User: The target is prefoldin subunit 5, from amniotes: MAQPVPAGELPLPQLELLKGQLDQEVEFLSSSIAQLKVVQTKYVEAKDCLNVLNKSNEGKDLLVPLTSSMYVPGKLSDVERVLIDIGTGYYVEKSADDARDFFKRKIDFLTKQMEKIQPALQEKHAMKQAVVEVMSQKIQQLTALGAAQGATTKA
The starting design is a 79-residue minibinder: ELIRVMIRDGPDVLAMALMDEDEGYLVFVLVGGKLYFFERSADVARAIFEGVEDEEERREVARNIAREAIREARRAANQ

Folding the sequences together gives this model.
Amino acid sequence: MAQPVPAGELPLPQLELLKGQLDQEVEFLSSSIAQLKVVQTKYVEAKDCLNVLNKSNEGKDLLVPLTSSMYVPGKLSDVERVLIDIGTGYYVEKSADDARDFFKRKIDFLTKQMEKIQPALQEKHAMKQAVVEVMSQKIQQLTALGAAQGATTKA
Amino acid sequence: ELIRVMIRDGPDVLAMALMDEDEGYLVFVLVGGKLYFFERSADVARAIFEGVEDEEERREVARNIAREAIREARRAANQ
Repeated sequence: MAQPVPAGELPLPQLELLKGQLDQEVEFLSSSIAQLKVVQTKYVEAKDCLNVLNKSNEGKDLLVPLTSSMYVPGKLSDVERVLIDIGTGYYVEKSADDARDFFKRKIDFLTKQMEKIQPALQEKHAMKQAVVEVMSQKIQQLTALGAAQGATTKA
Repeated sequence: ELIRVMIRDGPDVLAMALMDEDEGYLVFVLVGGKLYFFERSADVARAIFEGVEDEEERREVARNIAREAIREARRAANQ
């Protein structure tokens, strides 16, 4: 088993490899959070749409869109029952209350997932910055050594 | 409760499985610089975990799901 060593003791090529791995992990975690936000936004919008269709609107006359340019007169005759895409290509009929609970649970689940990933992202980012700092110090040492060697040969 | 595993398959492939028996599971795969995303229903998650009560066994199930997702993402990347 390899022993852990301080980053300052690693040669520059190994630091470059480590930085590359941390860059990839940061990108992966960041992209995963972004994708979770996209999915969550879709559930938030569905929940907001459902909230507009509340019991106080049941039975009111309105224009129901069939296409982008065609509407029919209709009523909100069953705002208590909706069809939900459960992600399998099937729709399930639910009461309005069950639909609200479904969307709330999905939104909460996605929030919890992002909360689990966020600390890991912060940790990987901090580790990357530390590696970059050590690499910078090592480059400065090598440059100073090169400058010192050049100065002595000039003399 | 939530199970989170992250695995690396060689120098350029990462996968992460986030699993909840009651809500389903999500798997992310980074391969070829692209992010692949897989979602499965709670029914599938419950079937996979049926009879698996040990925490380490449940984590190994999640790792196997991540490995399968890597194979699926590689096939998609080659199309």
Where do they meet?

Reply: The binder lays a four-stranded sheet across two helical stretches of the target. One supplies Phe28, Leu29, Leu36 and Val39, the other Phe109 and Ile117, with glutamines and charged residues bordering this hydrophobic surface. All structures and outcomes here are a model's predictions, plausible but not verified by measurement.

User: What does L18F do in the first trial?

Reply: Predicted binding is weaker, so the start remains the working design. Leu18, on the binder's second strand, rests against target Gln113 and Ile117. The model cannot place the variant reliably, so it is only an inference that the ring is too bulky for its present surroundings.

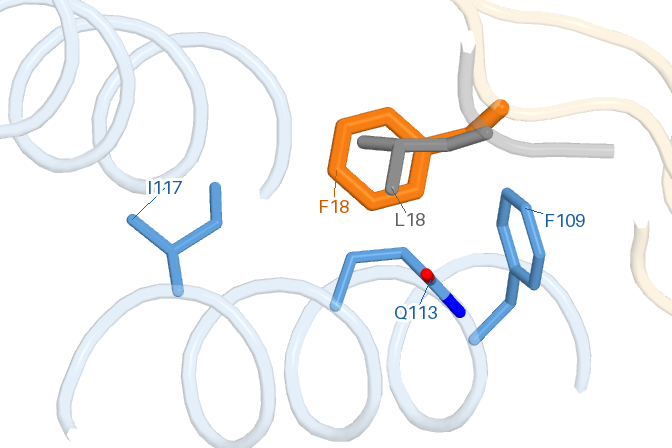
L18F is shown with the old side chain in gray, the new one in orange, and target Phe109, Gln113 and Ile117 in blue. Each close-up shows one of several predicted models, with close polar atoms joined by dashes; only those that persist from model to model count as bonds in the text.

User: What about L14I with E39S?

Reply: The pair scores far below the working design and is dropped. Binder Leu14 lies against target Gln24, Glu25 and Phe28, while Glu39, on the fourth strand, forms a salt bridge with target Lys106. Isoleucine branches closer to the backbone and serine lacks the charge. Either could matter, and there is no dependable pose to inspect.

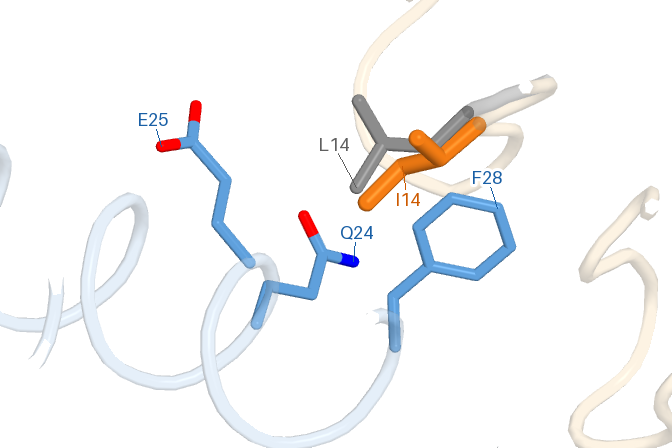
L14I is shown beside target Gln24, Glu25 and Phe28.

User: And A15N with M16F?

Reply: That variant is far less likely to bind, by the model, and is set aside. On the second strand, Ala15 only grazes target Phe28, whereas Met16 nestles among target Phe28, Leu29 and Ile117. A rigid ring may not fit where flexible methionine does, but the new pose is uncertain and the asparagine could also contribute.

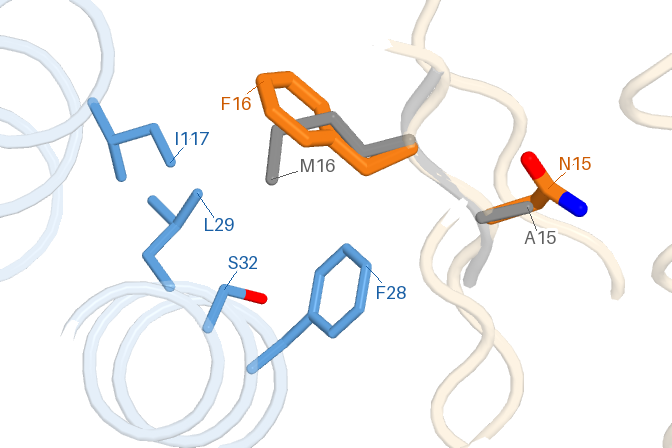
M16F and A15N are laid onto the earlier design's pose, near target Phe28, Leu29, Ser32 and Ile117.

User: How do E23I and V29I fare?

Reply: They are predicted to be deleterious together, and neither is kept. On the third strand, Glu23 leans on target Phe109 and Val29 hardly reaches target Phe28. With no reliable placement for the variant, the contacts leave the decline unexplained.

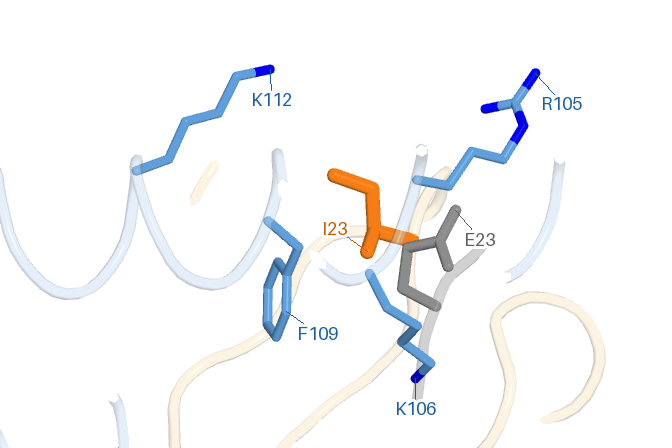
E23I is shown with target Arg105, Lys106, Phe109 and Lys112.

User: What if V29I comes with P11L?

Reply: Predicted binding is again weaker, so the working design stands. Binder Pro11 sits in a loop, just brushing target Gln24. Losing proline's rigidity might loosen that loop, but the model settles on no pose, and V29I is common to this trial and the previous one.

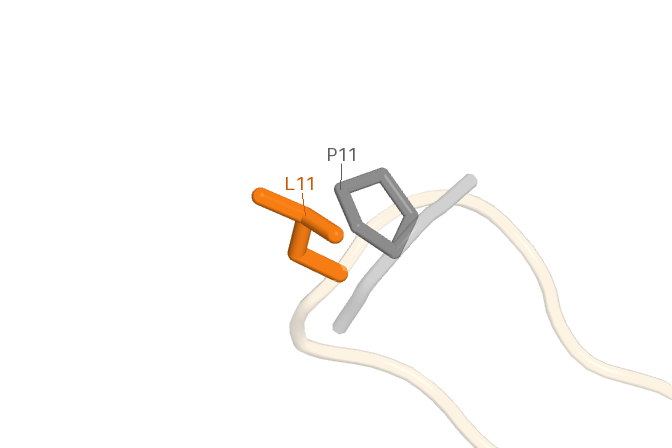
P11L is shown with no target residue close enough to be drawn.

User: What happens with L18A?

Reply: It is predicted to be neutral and is not adopted. Leucine's packing against target Gln113 and Ile117 gives way to faint contact with Phe109 and Gln113, while binder Glu39 gains a hydrogen bond to target Tyr43. Either the leucine contributes little, or the new bond offsets its loss.

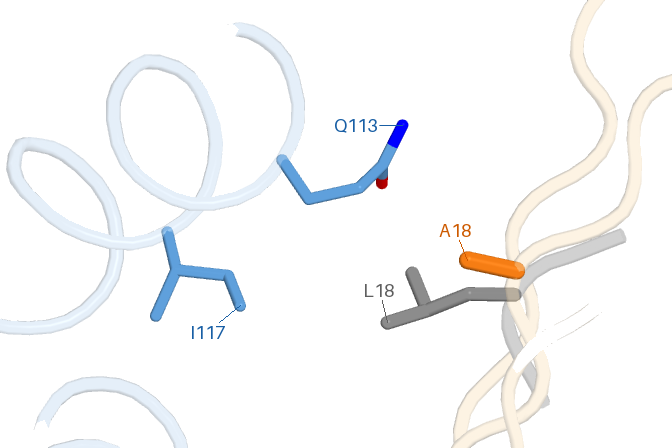
L18A is shown next to target Gln113 and Ile117.

User: And R4S?

Reply: Predicted binding is stronger, and R4S enters the working design. Arg4, on the first strand, scarcely meets target Lys116, whereas serine settles against it. Removing a positive charge near that lysine plausibly relieves repulsion.

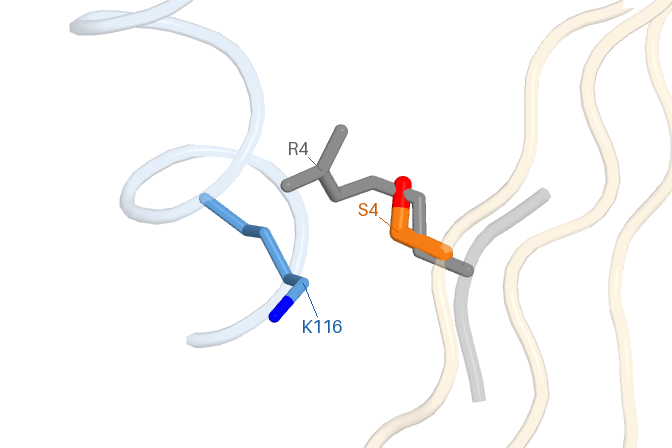
R4S is shown beside target Lys116.

User: What comes of M16A with V29S?

Reply: They score far below the new working design and are discarded, with no trustworthy pose. Alanine cannot fill the space binder Met16 occupies among target Phe28, Leu29 and Ile117. Binder Val29 has little target contact, but serine there might destabilize the sheet, so the two effects cannot be separated.

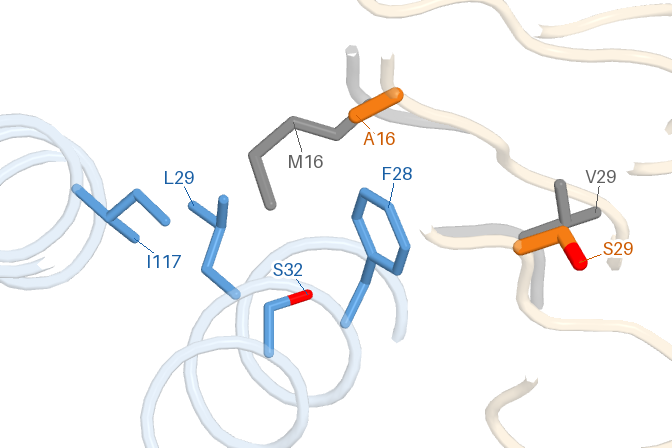
M16A and V29S are shown with target Phe28, Leu29, Ser32 and Ile117.

User: How about L18I with E39V?

Reply: Predicted binding is far weaker, and both swaps are left behind. Isoleucine reshapes the side chain facing target Gln113 and Ile117, and valine cannot keep the salt bridge to target Lys106. The model finds no convincing arrangement, leaving it unclear which change costs more.

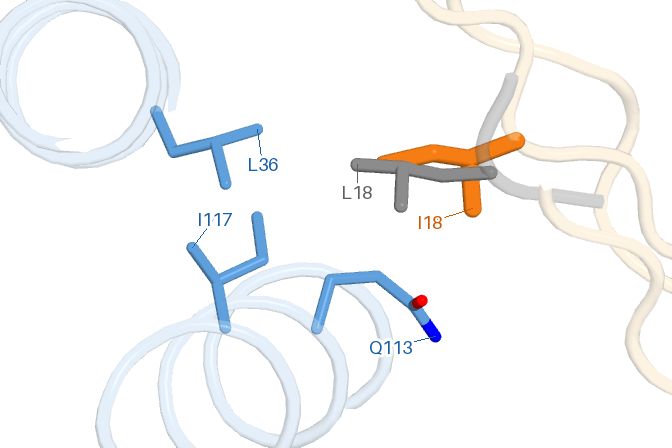
L18I is shown near target Leu36, Gln113 and Ile117.

User: What about L18F with F28L?

Reply: This pair is more likely to bind, by the model, and both are carried forward. Binder Phe18 keeps the contacts with target Gln113 and Ile117 and adds Lys116. On the third strand, Leu28 covers target Phe28, Ser32, Gln35 and Leu36, just as the larger ring does before the swap. Binder Asp22 also gains a backbone hydrogen bond to target Arg105, and binder Leu26 reaches target Leu36.

Since L18F alone scores below the start, shrinking position 28 may let the interface accommodate a ring at 18. However, R4S is now present too.

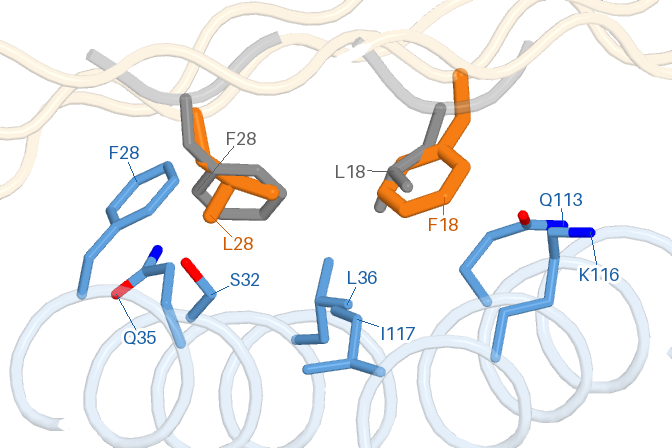
F28L and L18F are shown against target Phe28, Ser32, Gln35, Leu36, Gln113, Lys116 and Ile117.

User: What does E23M do?

Reply: It is predicted to be deleterious, so binder Glu23 stays. Methionine preserves the packing on target Phe109 and the backbone hydrogen bond to Lys106, but merely rests against Arg105, where glutamate forms a salt bridge. That charge pairing appears to be worth more than added hydrophobic contact.

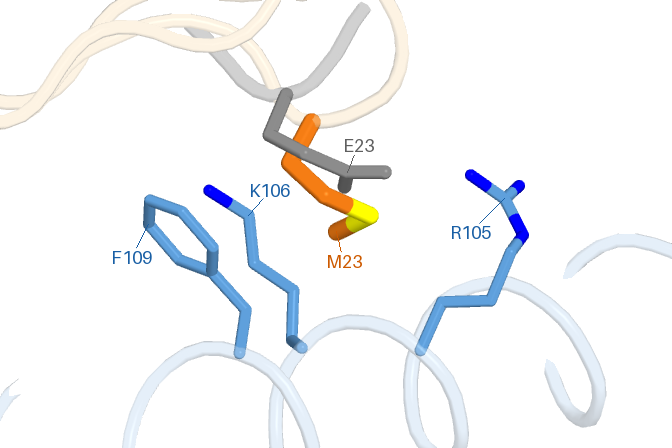
E23M is shown with target Arg105, Lys106 and Phe109.

User: And F18H with L35H?

Reply: The variant scores far below the working design and is dropped. Binder His18 hydrogen bonds to target Gln113 but loses Lys116. On the fourth strand, His35 retains leucine's contacts with target Phe28, Ser31 and Gln35 and adds a hydrogen bond to Ser31. Elsewhere, binder Asp12 and Asp22 lose their backbone hydrogen bonds to the target, and binder Phe37 leaves target Gln35. The new bonds seem a poor trade for hydrophobic side chains.

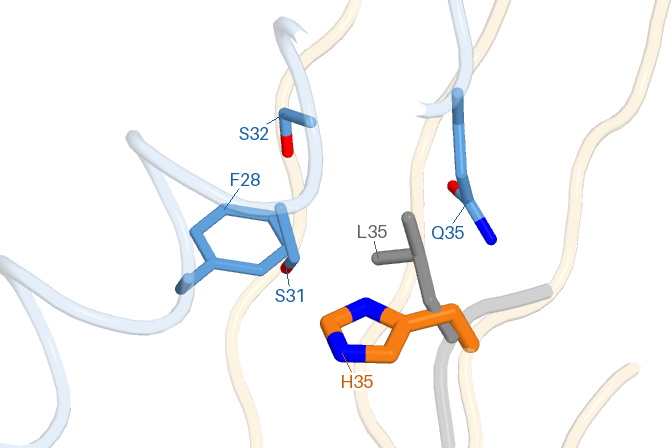
L35H is shown beside target Phe28, Ser31, Ser32 and Gln35.

User: How does M6E fare?

Reply: It scores above the working design and is kept. Met6, on the first strand, touches target Glu25 and Phe28, while glutamate makes no lasting target contact. Binder Glu23 gains packing against target Arg105, but the contacts do not really explain the improvement.

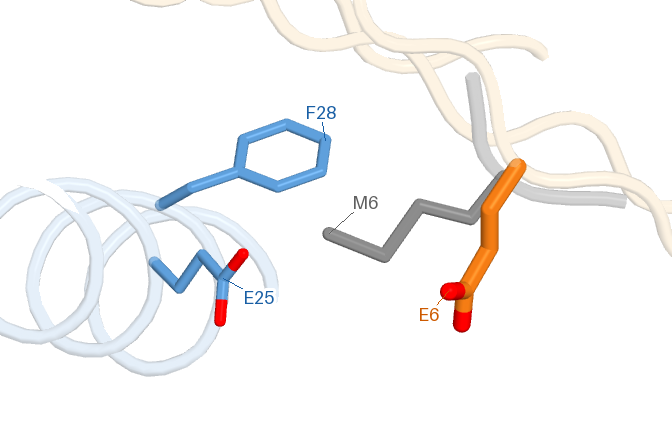
M6E is shown near target Glu25 and Phe28.

User: What happens with L26T and Y36F?

Reply: Together they are predicted to be beneficial, and both join the working design. On the third strand, Leu26 contacts target Leu36 and Phe109, whereas Thr26 sits against target Gln113 and hydrogen bonds to it. Binder Leu2 shifts from target Gln113 to Lys112, and binder Phe18 picks up target Lys116 again.

Threonine suits a strand and gives the glutamine a polar partner, which may account for the gain. Binder position 36 makes no stable target contact either way, though Y36F could act through the fold.

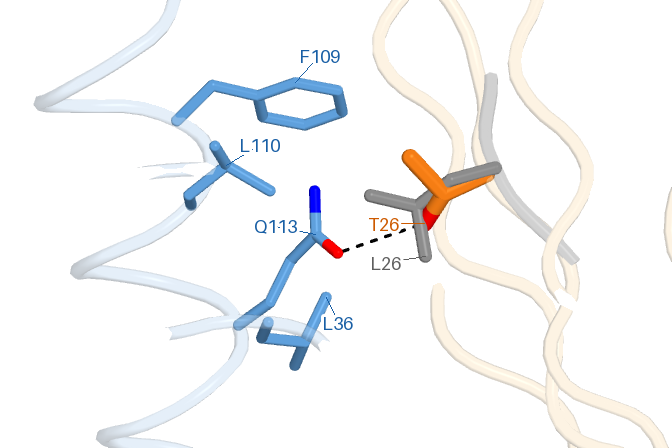
L26T is shown with target Leu36, Phe109, Leu110 and Gln113.

User: And F37Y?

Reply: Predicted binding is about the same, so Phe37 remains on the fourth strand. It contacts target Gln35, Leu36 and Val39, while tyrosine keeps only Gln35 and Val39. The added hydroxyl finds no evident partner on the target.

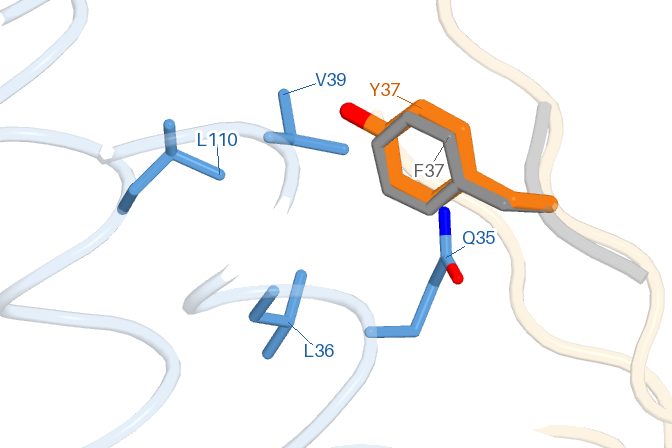
F37Y is shown beside target Gln35, Leu36, Val39 and Leu110.

User: What does F18H do alone?

Reply: It makes the design far less likely to bind, by the model, and is not kept. Binder Phe18 lies against target Gln113, Lys116 and Ile117, but the histidine variant cannot be placed with confidence. Since alanine is tolerated here in the starting design, burying a polar ring may be the problem more than losing bulk.

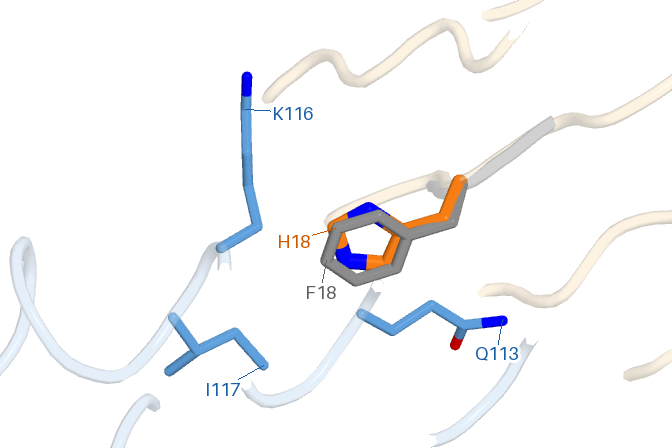
F18H is laid onto the earlier design's pose, beside target Gln113, Lys116 and Ile117.

User: How about L30R with K34Q?

Reply: The pair scores level with the working design and is not adopted. Like leucine, Arg30 on the third strand touches target Phe28, and it adds a salt bridge to Glu27. Binder position 34 has no persistent target contact before or after. A salt bridge at the rim may gain little because water competes for both charges.

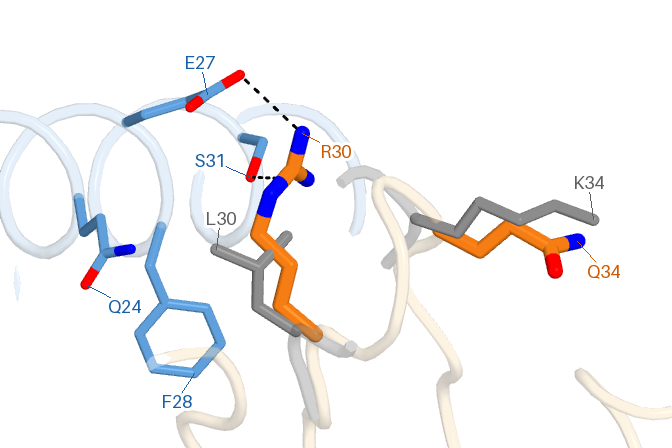
L30R and K34Q are shown with target Gln24, Glu27, Phe28 and Ser31.

User: And E39M?

Reply: The swap is predicted to be neutral, so binder Glu39 stays. Its hydrogen bond to target Tyr43 is replaced by methionine packing against Tyr43 and Lys106, apparently an even exchange. A charge does not seem essential here.

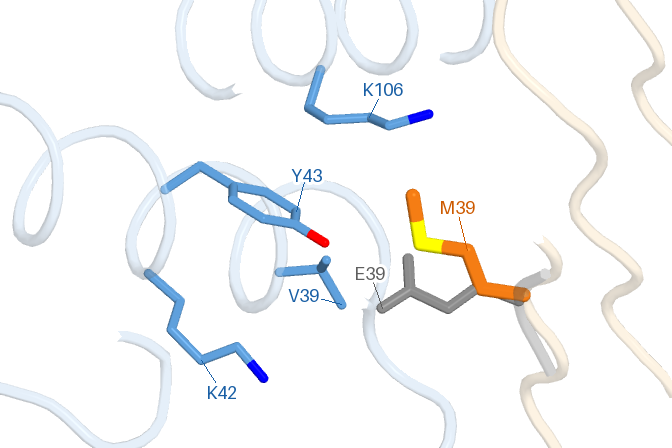
E39M is shown near target Val39, Lys42, Tyr43 and Lys106.

User: Which design comes out best overall?

Reply: The one carrying R4S, M6E, L18F, L26T, F28L and Y36F: ELISVEIRDGPDVLAMAFMDEDEGYTVLVLVGGKLFFFERSADVARAIFEGVEDEEERREVARNIAREAIREARRAANQ
It scores far above the start, and its interface is predicted with confidence.

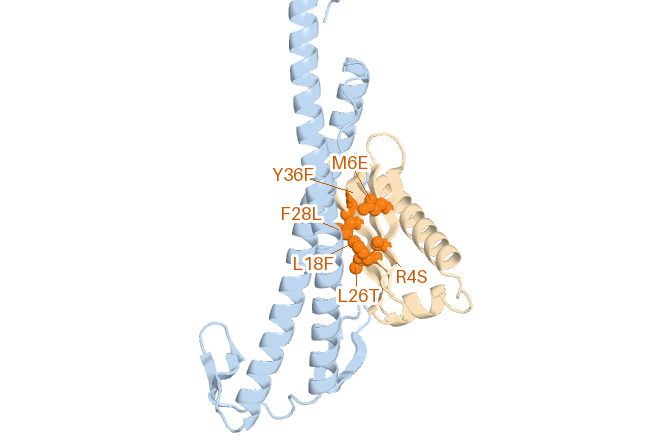
The final complex is shown with the target in pale blue, the binder in pale orange, and side chains that differ from the start as orange spheres.

User: So what does this target want from a binder?

Reply: The predictions favor a hydrophobic sheet face with well-matched side chain sizes. Binder Leu14, Met16, Leu28, Leu30 and Leu35 surround target Phe28, and binder Phe37 covers target Leu36 and Val39. Binder Phe18 meets target Gln113, Lys116 and Ile117, although its predicted benefit appears only alongside Leu28 and Ser4.

Around that core, they favor specific polar partners: binder Glu23 for target Arg105, and probably Thr26 for target Gln113. Binder Arg8 pairs with target Glu25 and, with the loop at Pro11 and Asp12, hydrogen bonds to target Gln24. On the binder's first strand, serine is preferred to arginine at 4 and glutamate to methionine at 6. Position 37 accepts tyrosine, and 39 accepts glutamate or methionine.

They disfavor histidine at binder position 18 and losing the charge at 23. Replacing Met16 or Pro11, or using isoleucine at 14, histidine at 35 or a short side chain at 39, also looks risky, though that evidence comes only from paired swaps. An added hydrogen bond or salt bridge does not by itself ensure stronger predicted binding.